Fitting a minibinder to a MoaD/ThiS family protein

How can a small helical protein hold a surface that mixes greasy and charged groups? This site, on a MoaD/ThiS family protein from Alphaproteobacteria, offers nonpolar side chains on strands, an acidic loop and a proline-rich tail. A binder must cover the nonpolar parts without leaving polar groups buried and unpartnered.

Target sequence: MVDIDFMEIQLKLYGSSKLLSDKETLLIELPENSNIEQLRNSLSKIISNKYSKSNLGNLPKSAAFFSKNDEVINDNYKLKDKELISIIPPIGGG

Starting binder, 89 residues: SDEIEKLSLEELKKLFEVVKKIYDEINEDDAEVSDDFLDELIKEFEAGDLRSYRLYAKYMKSLSPKERKNAVRGLYFVLKKRIEELENQ

Here is the predicted structure of the unmutated complex.
């Protein structure tokens, strides 16, 4: 039996992603050592479970992620506990 | 709310002129969206204190040529719609 420790990531919401919360940030729980790809997967599950009627279905695949230092984060970037990152969807939404 | 809503009509029109030039070239000549143009956009978004737009323009440097054109088209219509809203007051 494998013990899984979890960490918490703070997503600062921009554009259409603001539909995910009434606050400026969304708190996401992930297994320790998760990367951005695993964050995208978690967002996809959240959207399909709670926001299936919204036009957010492509957000997990299409959004860009940025560090607190405004640097682009790729899918292999390993997240740290309590890290603040920005999620920015495509401008114009479609 | 959208960050561009804080801009005055004059500020919006100035930004729109920059974006419209390349939008027209894309549609008329299938022009590419260069890194130099994206640097120009980044400077304009910085001057207007438009953080999410500035960051997305930085991200556009990693996009394919087709994706860059689509993003410029999206930006064009966002700005045009806002300008029209203010002019109809």

All structures and outcomes here are computed predictions, not laboratory measurements. Every swap is in the binder, and each mutant is compared with its parent, the best design so far. Residues belong to the binder unless marked as the target's.

Y53, on helix 3, rests against target I91. Is predicted binding enhanced by Y53N?

Result: No, it is diminished, and the model finds no reliable pose. Asparagine is probably too small and polar to cover the isoleucine.

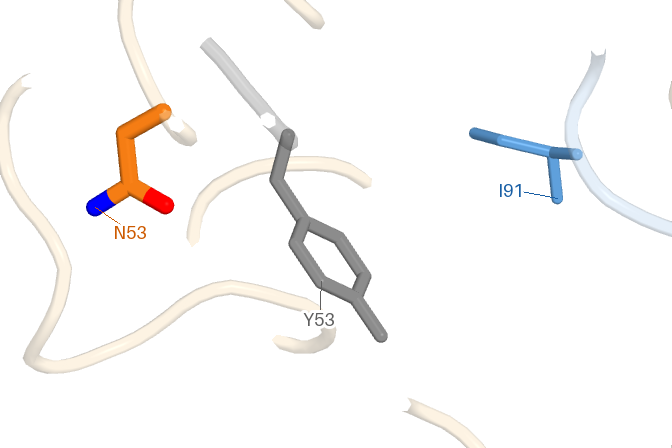
Y53N beside target I91, with the old side chain gray, the new one orange and target residues blue. The close-ups each come from a single predicted structure, whose polar contacts are dashed; a bond that most other predictions lack is treated as absent in the text.

Y56, on helix 3, lies along target I88, P89, P90 and I91, while G74, on helix 4, grazes target I91 and G92. Does Y56H/G74Y strengthen the modelled hold?

Result: No, it weakens, with no convincing pose. A smaller ring at 56 or crowding at 74 could be responsible.

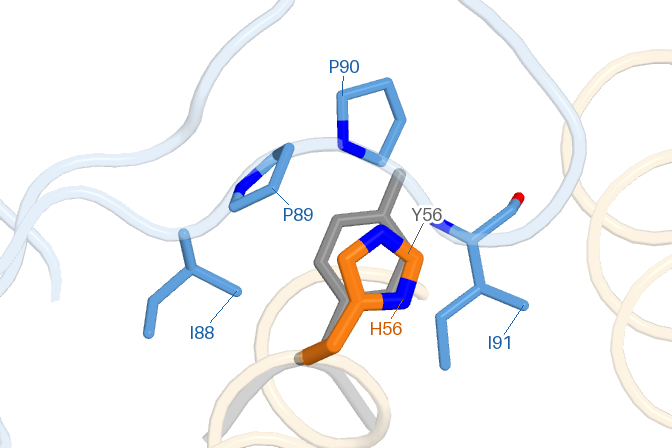
Y56H with target I88, P89, P90 and I91.

R51, on helix 3, hydrogen-bonds to target Y14 and forms a salt bridge with target D70. L75, on helix 4, meets target I91. Could R51Y/L75S boost predicted affinity?

Result: No, it likely reduces it, and placement becomes uncertain. The swaps remove a positive charge and a nonpolar side chain, and either loss may matter.

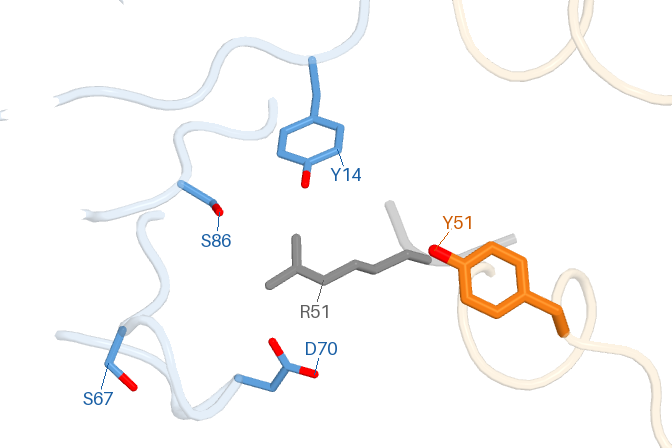
R51Y, overlaid on the parent's pose, with target Y14 and D70.

E3 sits in a loop without steady target contact. On helix 3, R54 pairs with target D70, and Y59 covers target A64, F66 and V72. Is computed binding enhanced by E3D/R54Q/Y59D?

Result: No, it is diminished, with no dependable pose. A carboxylate on that nonpolar patch is a plausible cost, though the removed salt bridge may also count.

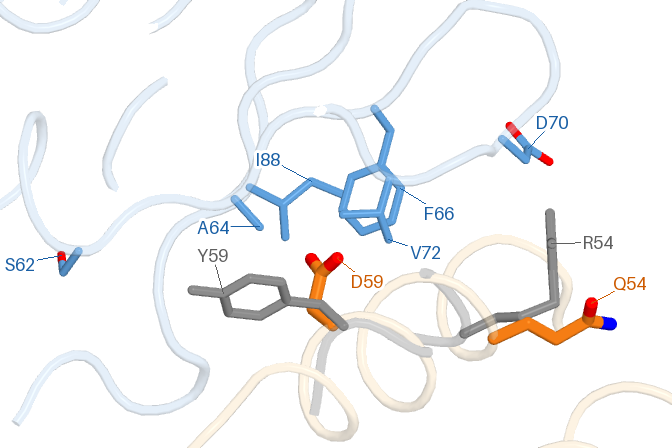
Y59D and R54Q, overlaid on the parent's pose, with target A64, F66, D70 and V72.

The parent still has Y53 against target I91. Does Y53H strengthen the predicted hold?

Result: No, it weakens, and the binder cannot be placed with confidence. Since histidine and asparagine both fall short, this position seems to need tyrosine's larger, more hydrophobic ring.

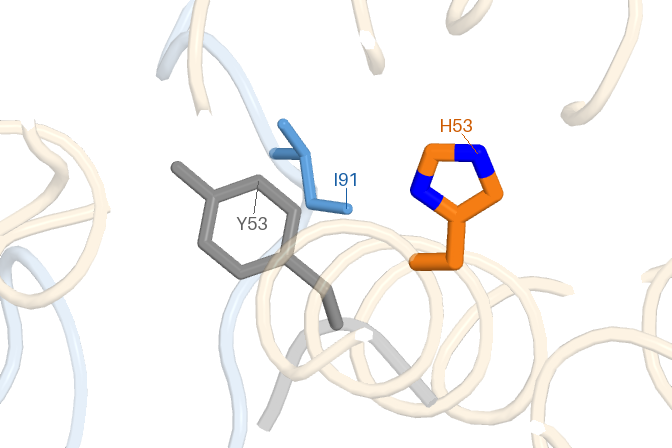
Y53H, overlaid on the parent's pose, with target I91.

S62, on helix 3, makes no steady target contact, and G74 skims target I91 and G92. Could S62Q/G74S boost modelled affinity?

Result: Yes, it likely does, and this mutant becomes the parent. Q62 reaches target V72, S74 only brushes target I91, and R51 now also leans on target Y14. Glutamine's length may extend the interface, and serine may steady its helix, but their effects are not separated.

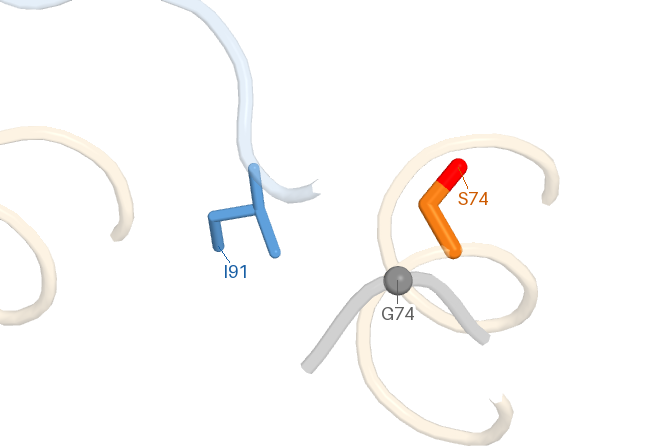
G74S near target I91.

In this parent, Y56 touches target A64 as well as target I88 through I91. Is predicted binding enhanced by Y56Q?

Result: No, it is diminished. Q56 keeps target I88 and I91 and hydrogen-bonds to the target P89 backbone, but packing on target A64 and the prolines goes, as does R51's on target Y14. The hydrogen bond apparently cannot replace a flat ring.

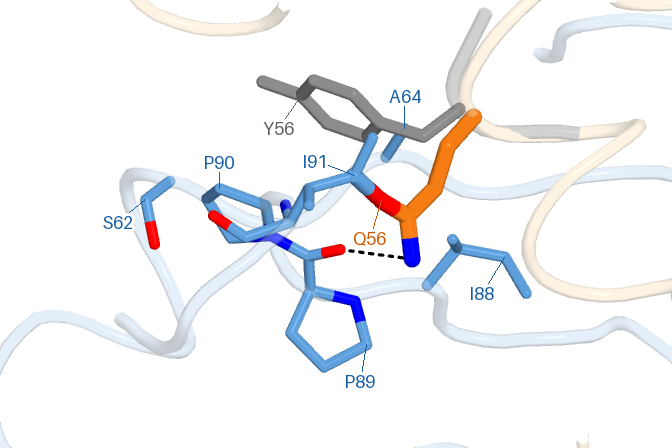
Y56Q with target A64, I88, P89, P90 and I91.

R51 both packs against and hydrogen-bonds to target Y14, while pairing with target D70. Does R51K strengthen the computed hold?

Result: Yes, it strengthens, and K51 is carried forward. Lysine keeps the salt bridge but gives up target Y14 and sits near the like charge of target K12. S74 settles against target I91, while S52 leaves target I88. These contacts do not readily explain the gain.

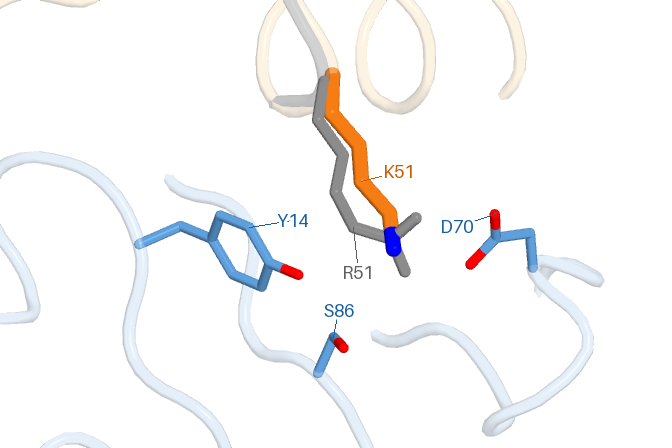
R51K with target Y14, D70 and S86.

I22, on helix 1, has no steady target contact. K51 pairs with target D70 near target K12, and S74 rests on target I91. Could I22K/K51R/S74G boost predicted affinity?

Result: No, it likely reduces it sharply. R51 regains its hydrogen bond to target Y14 and S52 returns to target I88, but G74 only grazes the tail. Undoing earlier swaps may be costly, or K22, still off the interface, may disturb the binder's fold.

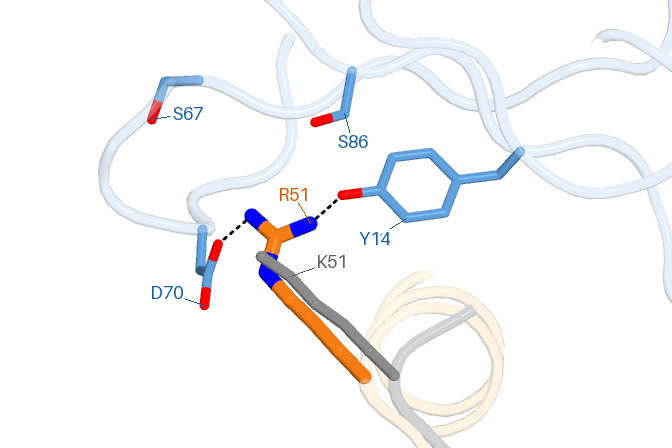
K51R with target Y14, S67, D70 and S86.

Neither E10, on helix 1, nor A57, on helix 3, steadily touches the target. Is modelled binding enhanced by E10D/A57F?

Result: No, it is essentially unaltered, and the parent stays. F57 reaches target I91 and S52 regains target I88, but R54 loses its salt bridge to target D70. The gains and the loss may cancel.

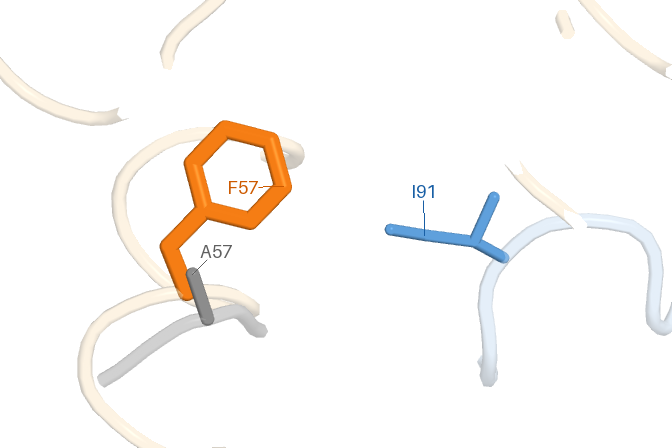
A57F beside target I91.

E17, on helix 1, makes no steady target contact, while Y56 spans target I88 through I91. Does E17A/Y56Q strengthen the predicted hold?

Result: No, it gets much weaker. Q56 touches target I88 and I91 and hydrogen-bonds to the latter's backbone, but leaves both prolines. Given the earlier Y56Q mutant, the missing ring is the likelier cause.

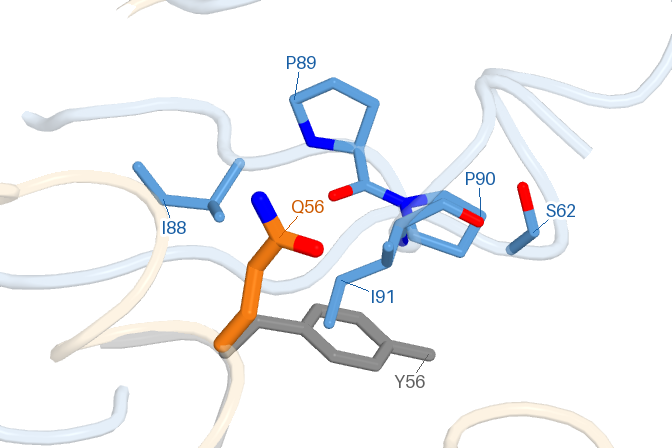
Y56Q with target I88, P89, P90 and I91.

K58, on helix 3, lies on target F66 and hydrogen-bonds to the target D70 backbone. Could K58Y boost computed affinity?

Result: No, it likely reduces it greatly, leaving no trustworthy pose. Lysine offers a flexible nonpolar stem and a positive tip beside an acidic loop, a combination that rigid, neutral tyrosine probably cannot match.

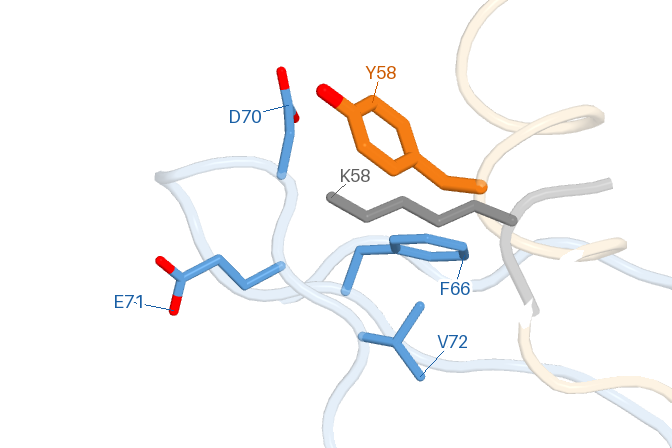
K58Y with target F66, D70, E71 and V72.

E5 in a loop, F16 on helix 1 and G48 on helix 2 all lack steady target contacts. Is predicted binding enhanced by E5D/F16L/G48K?

Result: Yes, it is enhanced, and all three swaps are kept. None of the new residues engages the target, and S74 stops packing on target I91, so the contacts offer no explanation. An effect on the binder's own fold is possible.

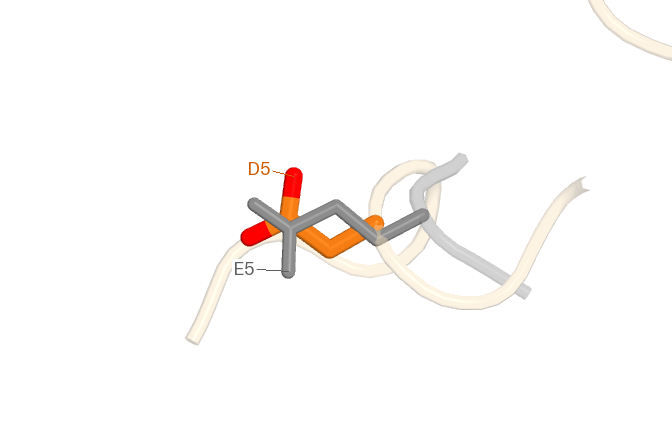
E5D, with no target residue close enough to be drawn.

Y56 still lines target I88 through I91 in the new parent. Does Y56Q strengthen the modelled hold here?

Result: No, it becomes far weaker. Q56 hydrogen-bonds to the target P89 backbone but packs only against target I91. Again, a polar link seems a poor trade for broad ring contact.

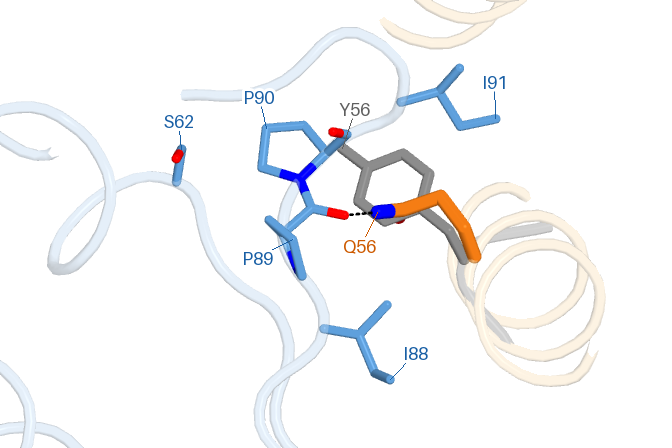
Y56Q alongside target I88, P89, P90 and I91.

S52, on helix 3, touches target Y14. Could S52H boost predicted affinity?

Result: Yes, it likely does, and H52 joins the parent. Histidine keeps target Y14, adds packing on target P89 and I91, and hydrogen-bonds to the target P89 backbone. V78 takes over from L75 against target I91. The ring probably fills space that serine leaves open, so this hydrogen bond comes with extra packing.

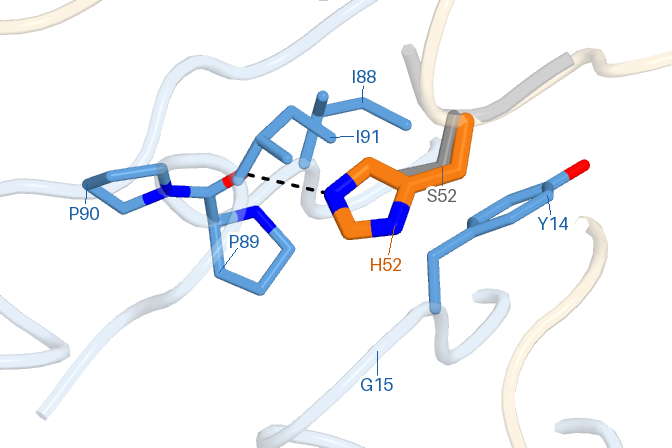
S52H with target Y14, G15, P89 and I91.

Y53 meets target I91, L55 on helix 3 nestles among target F66, D70 and I88, and Y56 follows the tail. Is computed binding enhanced by Y53E/L55K/Y56L?

Result: No, it is greatly diminished, and no reliable pose emerges. Two charges replace largely nonpolar side chains and the ring at 56 disappears, so the blame cannot be assigned to one swap.

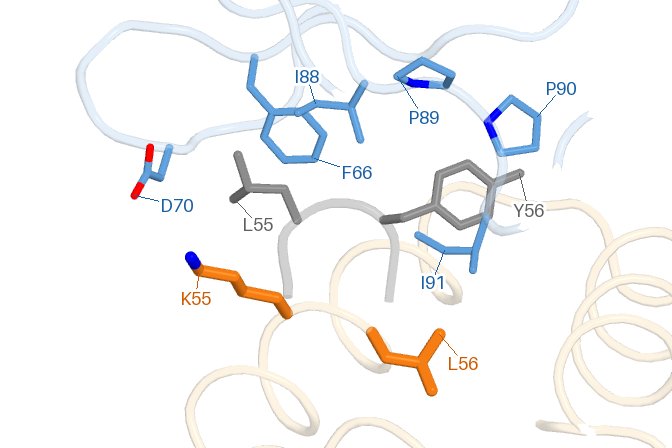
Y56L and L55K, overlaid on the parent's pose, with target F66, D70 and I88 through I91.

Y56 continues to cover target I88 through I91. Does Y56H alone strengthen the predicted hold?

Result: No, it stays roughly where it was, and the parent is retained. H56 packs on only target P90 and I91, yet a flat ring seems enough, unlike glutamine. This casts suspicion on G74Y in the earlier Y56H/G74Y mutant, although that parent differs and lacks H52.

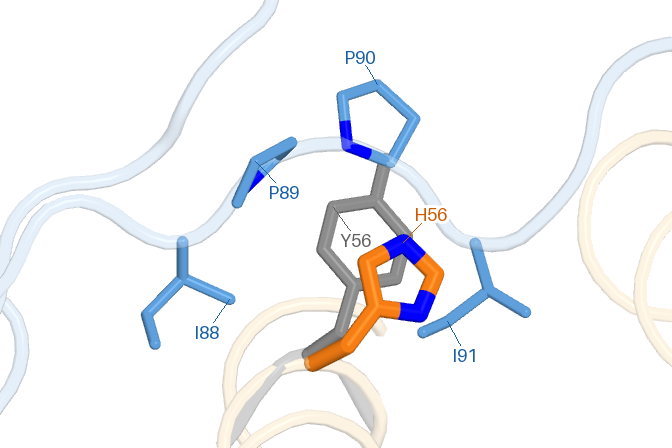
Y56H with target I88, P89, P90 and I91.

L55 contacts target F66, D70 and I88, and Y59 covers target A64, F66 and V72. Could L55K/Y59W boost modelled affinity?

Result: No, it likely reduces it steeply, with no credible pose. Lysine may bury a charge against the nonpolar strands, or tryptophan may be too bulky. Both mutants containing L55K fare badly, but neither isolates it.

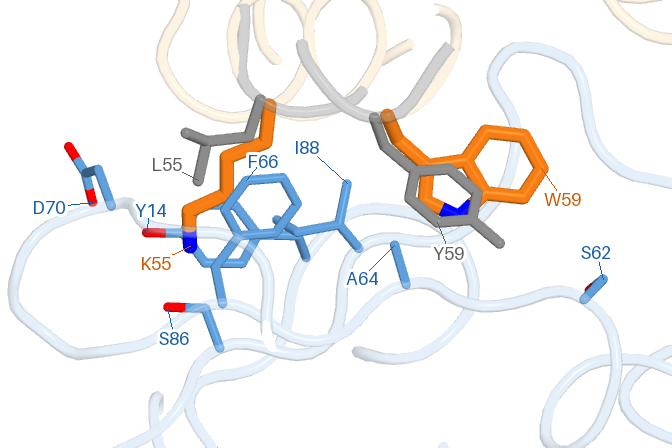
Y59W and L55K, overlaid on the parent's pose, with target A64, F66, D70 and I88.

The best design overall is the S52H mutant, which carries E5D/F16L/G48K/R51K/S52H/S62Q/G74S relative to the start. Its predicted binding is far better than the starting binder's, and its interface is modelled with confidence.

Final binder: SDEIDKLSLEELKKLLEVVKKIYDEINEDDAEVSDDFLDELIKEFEAKDLKHYRLYAKYMKQLSPKERKNAVRSLYFVLKKRIEELENQ

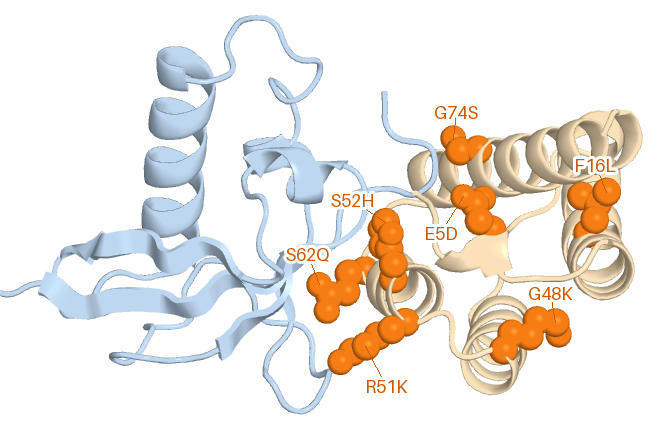
The final complex, with the target pale blue, the binder pale orange and side chains that differ from the start as orange spheres.

For this target, the predictions favor an interface carried by helix 3, with rings against the target's tail. Histidine at 52 links target Y14 to that tail, tyrosine at 53 covers target I91 with V78 alongside, and tyrosine or, in the final setting, histidine at 56 lies against target P90.

Over the nonpolar patch of target A64, F66, V72 and I88, they favor keeping L55 and Y59, with Q62 at the edge, though these positions are changed only in combination. Around target D70 they favor positive side chains: lysine over arginine at 51, lysine at 58, and, less certainly, arginine at 54.

The predictions argue against smaller polar residues at 53, glutamine at 56 and tyrosine at 58. More tentatively, they discourage charges at 55 or 59 and bulk at 74.